Client: The site on this pentatricopeptide repeat-containing protein from Phaseolus angularis mixes greasy and aromatic side chains with polar ones. How can a small helical binder cover the first kind without stranding the second away from water?

Consultant: We can follow that through the trials, comparing each with the best design so far. Every structure and every effect on binding here is computed, with none of it measured.

Client: The target sequence is: MSNKQKIHLHCHSRPPSPDHDNVHNSVSQFRSMFHMRPLPSIYQFGQILGSLTRMKHYSTTTSLFKQMELKGIQSNLVILNIVIYCFWSLS

The starting 64-residue minibinder is: MNKEEVLKYFEKAKEKAPKNPVIKKIIEEYYNRIASQSSEEEIEKSLDEFAEKLLKAIEEEEKQ

Folding the sequences together gives this model.
């Protein structure tokens, strides 16, 4: 069995950490959601993508969205709106 | 190039709103508007307006 890093369950009881920690945690959460059964709601995926977009991590957002598409997880209009904005901002 | 990618996703958005004529109109209106624009400032303003109108229309749909 590979190292299962015991994720220390410390829900944010303190102010948000620096942006790098927030982005890393958001990406890790998003990716772990791909393995949940049942899958989380599309709203939960959208909340993470929206958060990354507000932090201006556009390339990260589009990469995660493409991973979502590859896994066959259907998006909604809110997520497509977010992705449209991210693709525009990357130019 | 980025405009072309943006418009591609507008097409995807239109496919997901087949039942709501208000939302479909908003998507088509902003697709056509952005397609005719060449200024980055105009397009960015149009995308901001689209986001606001789309989200409001989604909220209105959920109220019924």
């Amino acid at each position: 069995m590979s190292n299962k890093q015991k994720i220390h369950l410390h829900c944010h009881s303190r102010p948000p950490s620096p942006d790098h920690d927030n982005v890393h945690n958001s990406v890790s959460q998003f990716r772990s959601m791909f393995h949940m059964r049942p899958l989380p709601s599309i709203y939960q995926f959208g909340q993470i993508l929206g958060s990354l977009t507000r932090m201006k991590h556009y390339s990260t957002t589009t990469s995660l969205f493409k991973q979502m598409e590859l896994k066959g997880i259907q998006s909604n209009l809110v997520i497509l709106n977010i992705v449209i904005y991210c693709f525009w901002s990357l130019s | 190039m980025n405009k072309e990618e943006v418009l591609k996703y507008f097409e995807k958005a239109k496919e997901k709103a087949p039942k709501n004529p208000v939302i479909k109109k908003i998507i088509e209106e902003y697709y056509n508007r952005i397609a005719s624009q060449s200024s980055e400032e105009e397009i960015e303003k149009s995308l901001d307006e689209f986001a606001e109108k789309l989200l409001k229309a989604i909220e209105e749909e959920e109220k019924q």

Mutations always refer to the binder. What does Ala51Ser do?

Consultant: It is predicted to be beneficial, so it stays. Ala51, in the third helix, only grazes target Asn81, whereas serine hydrogen-bonds to it. A small hydroxyl probably gives that amide a partner without crowding it. Binder Lys16 also gains a hydrogen bond to target Gln74.

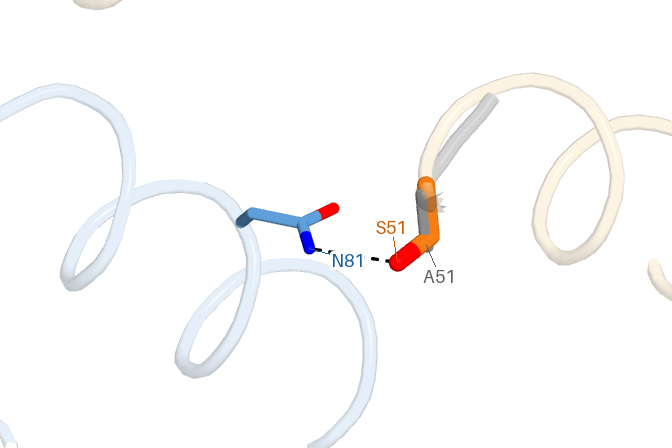
Ala51Ser beside target Asn81, with the old side chain gray, the new one orange and target residues blue. Each close-up shows one of several predicted models, with close polar atoms joined by dashes; the text goes by what most predictions agree on, which may be fewer bonds.

Client: With that serine in place, what about Met1Thr/Val6Gln?

Consultant: The predicted effect is strongly negative. Val6, in the first helix, rests against target Ile84 and Trp88; glutamine keeps only Trp88. Residue 1 loses its light touch on target Ser91, the binder shifts, and the bond from its Ser51 to target Asn81 disappears. A polar amide may suit this greasy patch poorly.

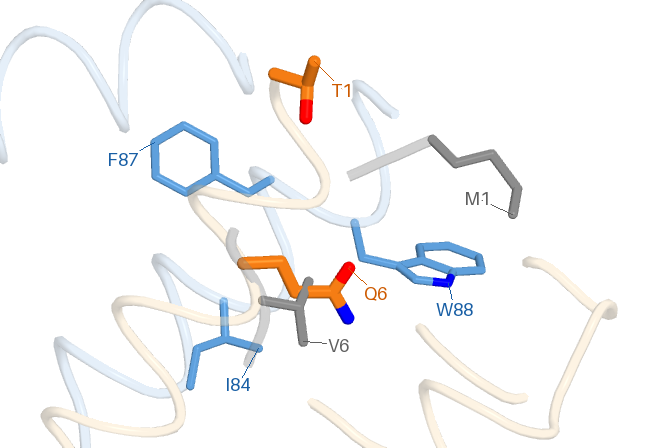
Val6Gln and Met1Thr, with target Ile84, Phe87 and Trp88.

Client: And Ser51Asp/Leu54Ala?

Consultant: That pair is predicted to bind much worse. Both original residues meet target Asn81, serine through its hydrogen bond and leucine by packing. The variant has no reliable placement, so its contacts are unknown. Burying a charge or removing the leucine's cover could each be costly.

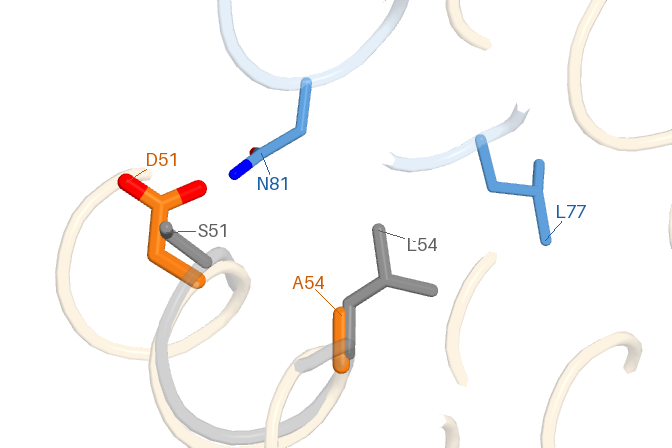
Ser51Asp and Leu54Ala laid onto the earlier pose, with target Leu77 and Asn81.

Client: How does Ile23Val/Glu44Met fare?

Consultant: It is predicted to be very harmful. Ile23, in the second helix, lies against target Leu77, and Glu44, in the third, brushes target Trp88. No dependable binding arrangement emerges afterwards. Valine may fall short of the leucine, but methionine's share cannot be separated.

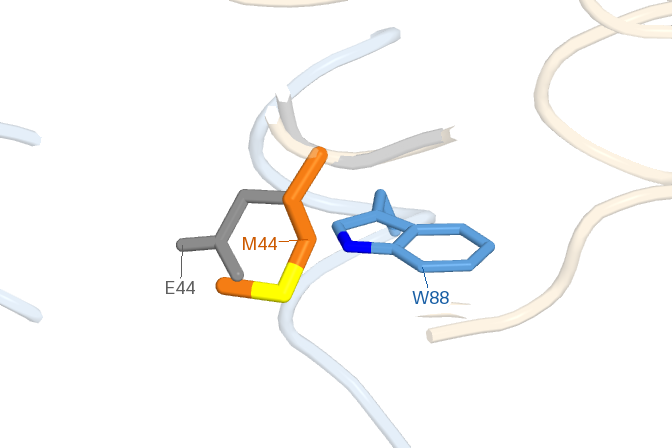
Glu44Met laid onto the earlier pose, beside target Trp88.

Client: What happens with Ala13Phe/Ile43Glu?

Consultant: The prediction is strongly deleterious. Ala13, in the first helix, just reaches target Leu77 and Leu80, while Ile43, in the third, sits against target Trp88. The variant's position is uncertain. A phenyl ring might overfill the first spot, and a carboxylate is a poor substitute for hydrocarbon at the second.

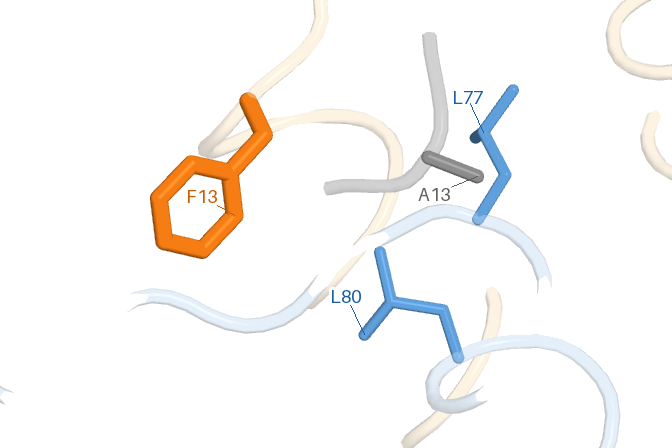
Ala13Phe laid onto the earlier pose, with target Leu77 and Leu80.

Client: What about Val6Leu/Glu40Val?

Consultant: Binding is predicted to be far worse. Val6 and the third helix's Glu40 both contact target Trp88, and Val6 also meets target Ile84. The variant cannot be placed with confidence. Since both replacements are hydrophobic, shape may matter here as much as greasiness.

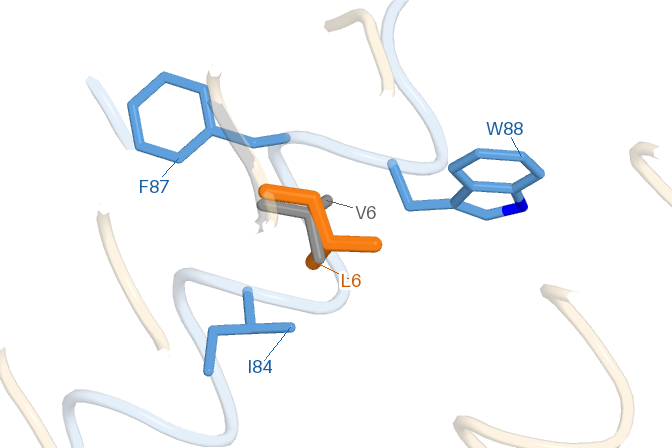
Val6Leu laid onto the earlier pose, with target Ile84, Phe87 and Trp88.

Client: And Ala13Thr/Leu55Ser?

Consultant: The predicted effect is sharply negative. Ala13 lies near target Leu77 and Leu80, and Leu55, in the third helix, skims target Val78 and Asn81. No trustworthy pose results, which such light contacts hardly explain. Both replacements favor helices less, so the fold itself might suffer.

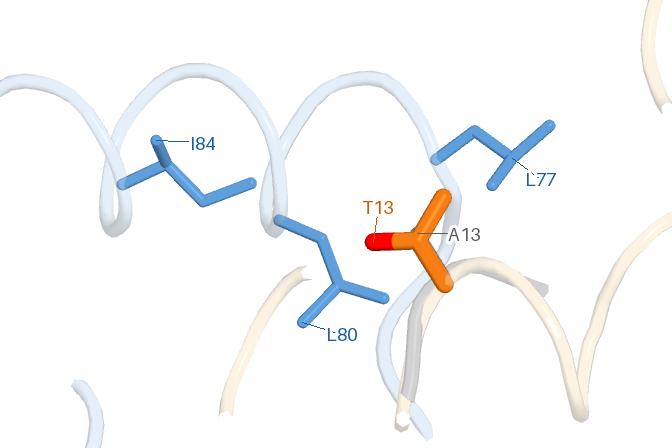
Ala13Thr laid onto the earlier pose, with target Leu77, Leu80 and Ile84.

Client: What does Glu5Ala/Phe10Met bring?

Consultant: It is predicted to be helpful, and both mutations carry forward. These first-helix positions keep their partners, target Phe87 for residue 5 and target Ile84 for residue 10. Binder Ala13 now packs against target Leu80, and the backbones of binder Met1 and Ser51 bond to target Leu90 and Asn81, respectively. Smaller or more flexible side chains may let the helix settle more closely.

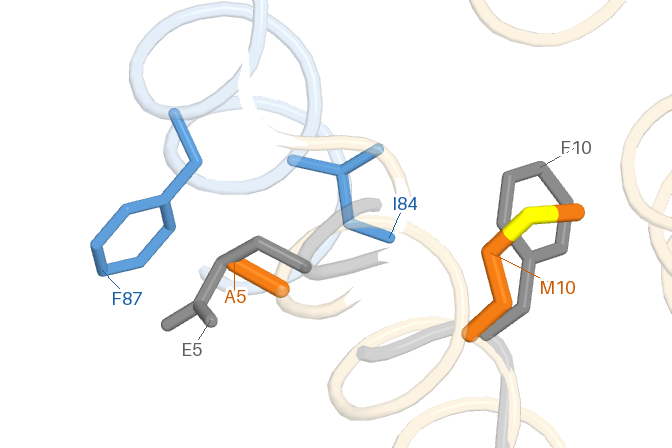
Glu5Ala and Phe10Met, with target Ile84 and Phe87.

Client: From there, what about Phe50Val/Ser51Thr?

Consultant: This variant is predicted to bind far worse. Phe50, in the third helix, lightly touches target Asn81 and Ile84, next to Ser51's backbone bond to that asparagine. The new complex is too uncertain to read. Threonine's extra methyl may crowd the site, or losing the ring may loosen the binder's core.

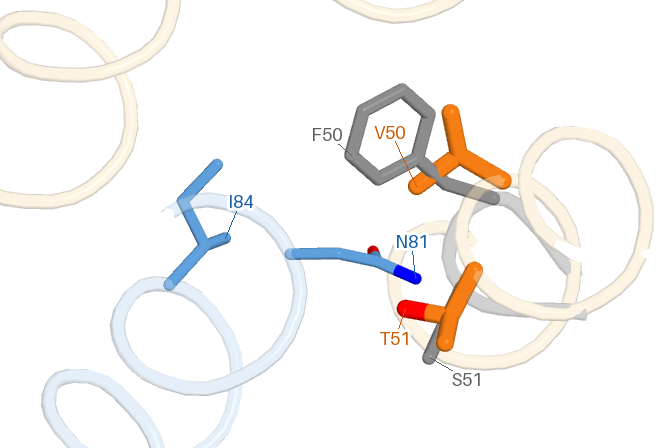
Ser51Thr and Phe50Val laid onto the earlier pose, with target Asn81 and Ile84.

Client: How about Ala13Gln/Ile23Leu?

Consultant: It is predicted to be deleterious. Where alanine meets target Leu80, glutamine also reaches target Leu77 and Ile84 and hydrogen-bonds to Leu77's backbone. However, Leu23 only grazes the Leu77 that isoleucine packs against, and binder Ser51 loses its backbone bond to target Asn81. The added contacts apparently do not repay those losses.

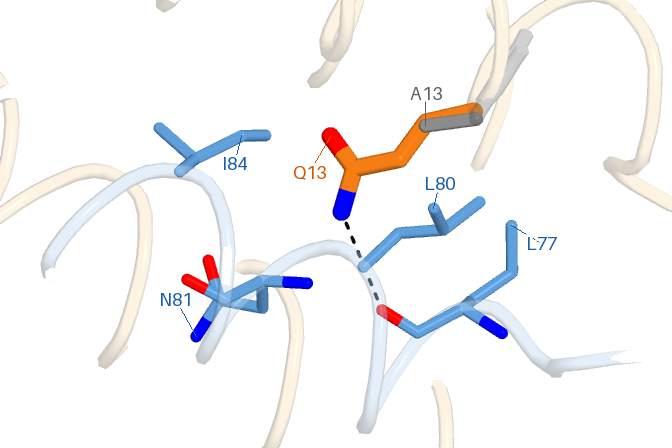
Ala13Gln with target Leu77, Leu80, Asn81 and Ile84.

Client: What comes of Glu40Tyr/Leu47Tyr?

Consultant: The pair is predicted to be highly harmful. Both original third-helix residues lean on target Trp88. Tyr40 keeps that contact and bonds to target Tyr58, but Tyr47 moves to target Thr53, Ile82 and Tyr85. The binder shifts, and its Val6 loses target Ile84. The larger rings probably cannot fit the original arrangement.

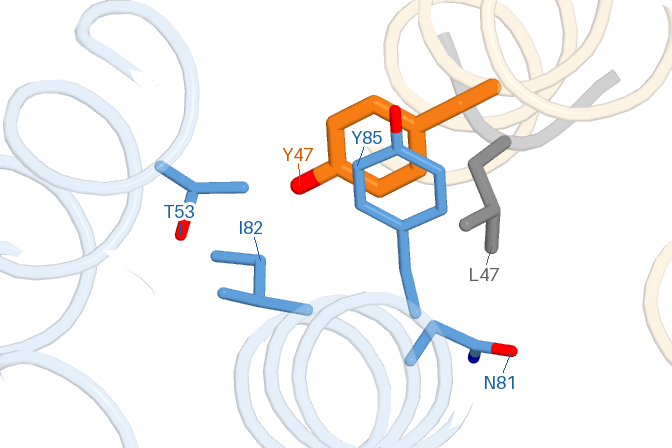
Leu47Tyr, with the old binder laid onto the new pose, near target Thr53, Asn81, Ile82 and Tyr85.

Client: And Tyr9Arg alone?

Consultant: Its predicted effect is strongly negative. Tyr9, in the first helix, packs against target Phe65, Ile84 and Phe87 and hydrogen-bonds to target Glu69. With arginine, no convincing pose is found. Arginine could in principle pair with the glutamate, but it probably cannot replace an aromatic ring among those hydrophobic neighbors.

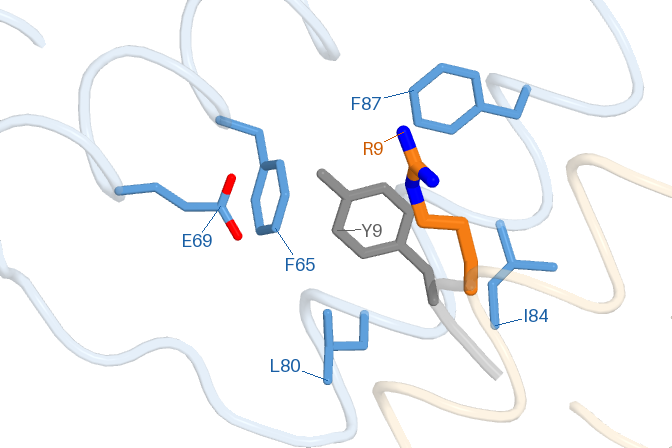
Tyr9Arg with target Phe65, Glu69, Leu80, Ile84 and Phe87.

Client: What about Asn2Arg/Asn20Leu?

Consultant: It is predicted to bind better and becomes the best design so far. Asn2, at the start of the first helix, scarcely meets target Phe87 and Trp88. Arginine lies against Trp88 and bonds to its backbone, a good use of a long chain with a polar tip. In the loop, Leu20 brushes target Leu77, where asparagine has no steady contact. Binder Lys16 gains contacts with target Ser75 and Leu77, and binder Phe50 packs against target Ile84, although binder Met1 lets go of target Trp88 and Leu90.

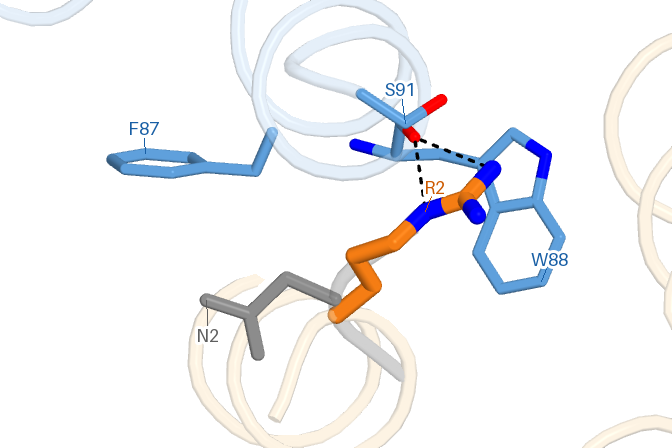
Asn2Arg, with the old binder laid onto the new pose, near target Phe87, Trp88 and Ser91.

Client: How does Arg2Tyr/Glu62Asp compare with that?

Consultant: It is predicted to be much worse for binding. Tyrosine rests on target Phe87, Leu90 and Ser91, giving up arginine's hold on target Trp88, and binder Phe50 loses target Ile84. Residue 62 has no lasting target contact either way, so I suspect position 2, without being able to isolate it.

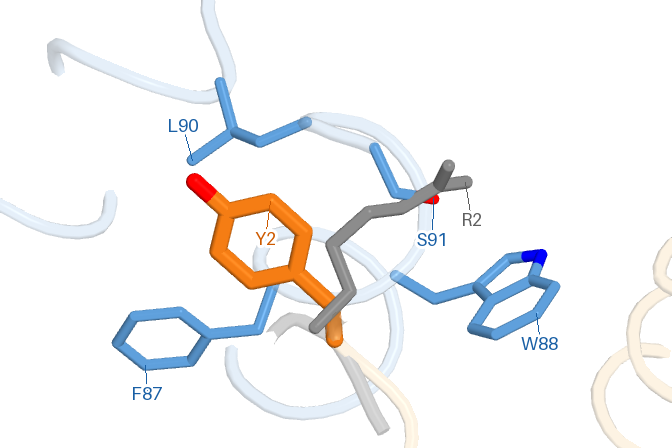
Arg2Tyr with target Phe87, Trp88, Leu90 and Ser91.

Client: And Glu61Leu/Glu62Ile?

Consultant: The predicted effect is negative. These positions, late in the third helix, make no steady target contact before or after. Binder Phe50 loses target Ile84, and binder Ser51 changes how it bonds to target Asn81. The contacts give no direct explanation, though exposed positions generally suit charged residues better than greasy ones.

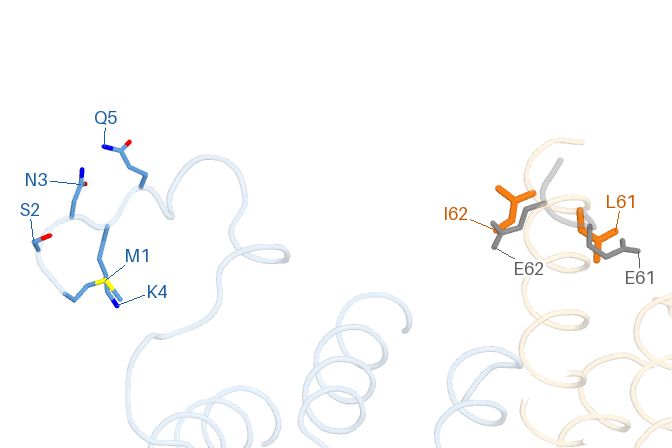
Glu62Ile and Glu61Leu, with target Met1, Ser2, Asn3, Lys4 and Gln5.

Client: What does Ala5Lys/Ser51Ile do?

Consultant: It is predicted to be severely deleterious. Lys5 keeps alanine's contact with target Phe87 but brings a positive charge close to target Lys66. Ile51 presses against target Asn81 without serine's hydrogen bond. Charge repulsion and an unpartnered amide are both plausible costs.

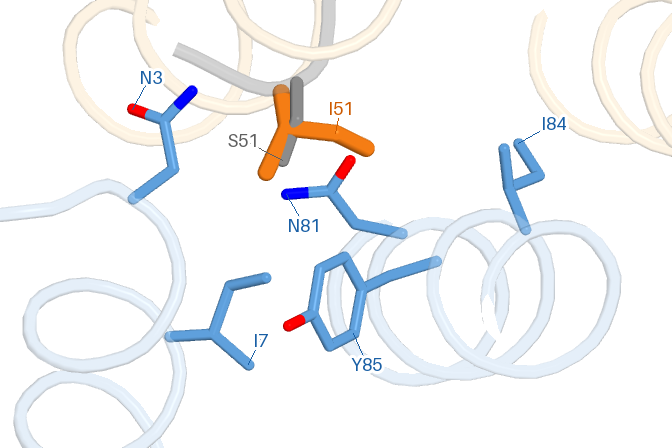
Ser51Ile with target Asn3, Ile7, Asn81, Ile84 and Tyr85.

Client: What about Glu44Gln/Leu55Ala?

Consultant: The predicted effect is positive, so both are kept. Glu44 only brushes target Trp88, whereas glutamine hydrogen-bonds to it and to target Tyr85. A neutral amide can donate and accept hydrogen bonds, and is easier to bury than a charge. Binder Asp48 also gains a bond to target Tyr85. Residue 55 still just skims target Asn81, so the visible gains cluster around position 44, though the mutations share the result.

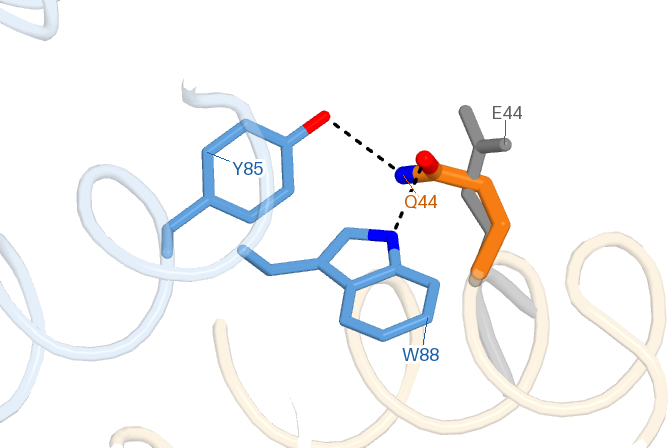
Glu44Gln with target Tyr85 and Trp88.

Client: On that background, how is Lys16Leu/Glu29Lys?

Consultant: It is predicted to be neutral and is not kept. Lys16, in the first helix, bonds to target Gln74 and the backbone of target Ser75 while lying against target Leu77 and Leu80. Leucine gives up the bonds, keeps the packing and adds target Asn76, perhaps an even trade. Residue 29, in the second helix, has no steady target contact in either form.

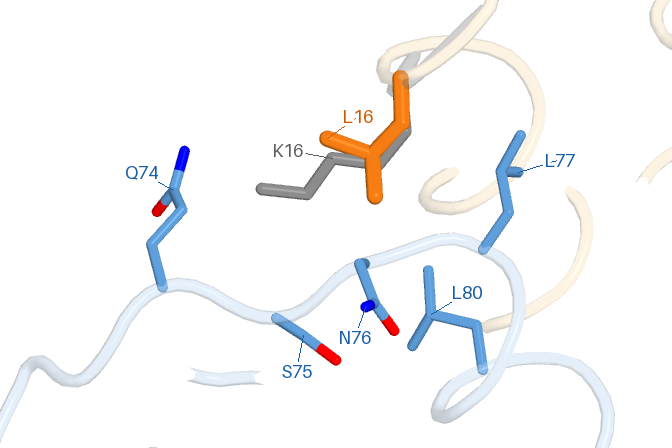
Lys16Leu with target Gln74, Ser75, Asn76, Leu77 and Leu80.

Client: And Leu20Arg/Ile58Met?

Consultant: This pair is predicted to be harmless but no better, so the best design so far stands. Arginine grazes target Leu77 as leucine does, and Met58, in the third helix, keeps isoleucine's packing against target Leu77 and Val78. Binder Ile23 loses its contact with that leucine, at no evident net cost.

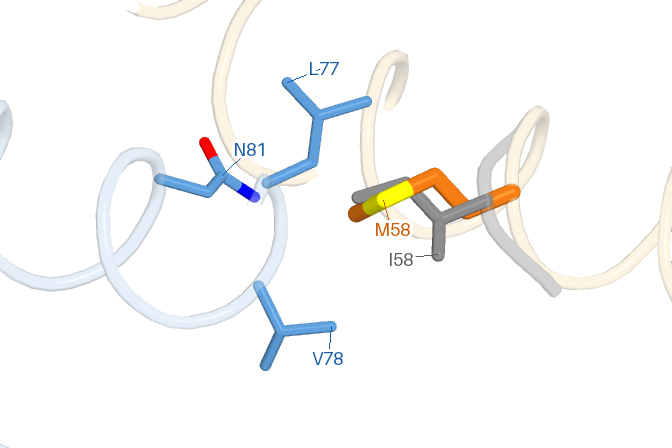
Ile58Met with target Leu77, Val78 and Asn81.

Client: Which design comes out best overall?

Consultant: The one carrying Asn2Arg/Glu5Ala/Phe10Met/Asn20Leu/Glu44Gln/Ala51Ser/Leu55Ala. It is predicted to bind far better than the start, with a confidently modelled interface. Its sequence is: MRKEAVLKYMEKAKEKAPKLPVIKKIIEEYYNRIASQSSEEEIQKSLDEFSEKLAKAIEEEEKQ

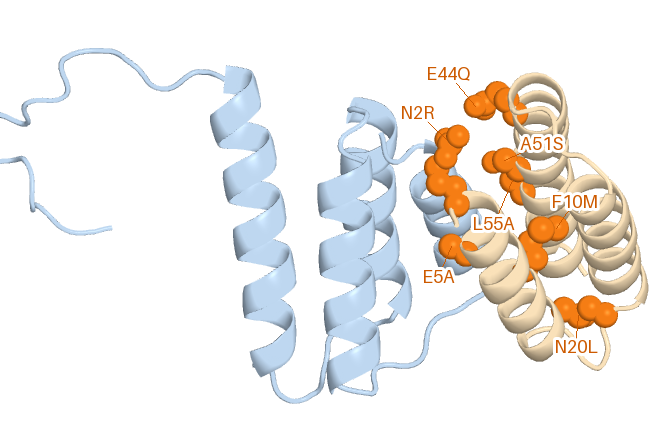
The whole final complex, with the target pale blue, the binder pale orange and side chains that differ from the start as orange spheres.

Client: So what does this target want from a binder?

Consultant: The predictions favor close-fitting hydrophobic cover with well-placed polar partners. Binder Tyr9 supplies a ring for target Phe65, Ile84 and Phe87 and a hydroxyl for target Glu69. Binder Val6, Met10 and Phe50 cover target Ile84, while binder Val6, Glu40, Ile43 and Leu47 surround target Trp88. Binder Ile23 and Ile58 meet target Leu77.

For hydrogen bonds, the favored binder residues are a small serine at 51, beside Leu54, for target Asn81; arginine at 2 for target Trp88's backbone; and glutamine at 44, with Asp48, for target Tyr85. Alanine suits binder positions 5 and 13, while 16, 20 and 58 appear more tolerant.

The predictions argue against arginine at binder position 9, larger side chains at 6, 13, 47 or 51, positive charge near target Lys66, and greasy residues at the end of the third helix. Only Tyr9Arg and Ala51Ser are tried alone, so the other preferences are inferences from paired mutations and modelled contacts.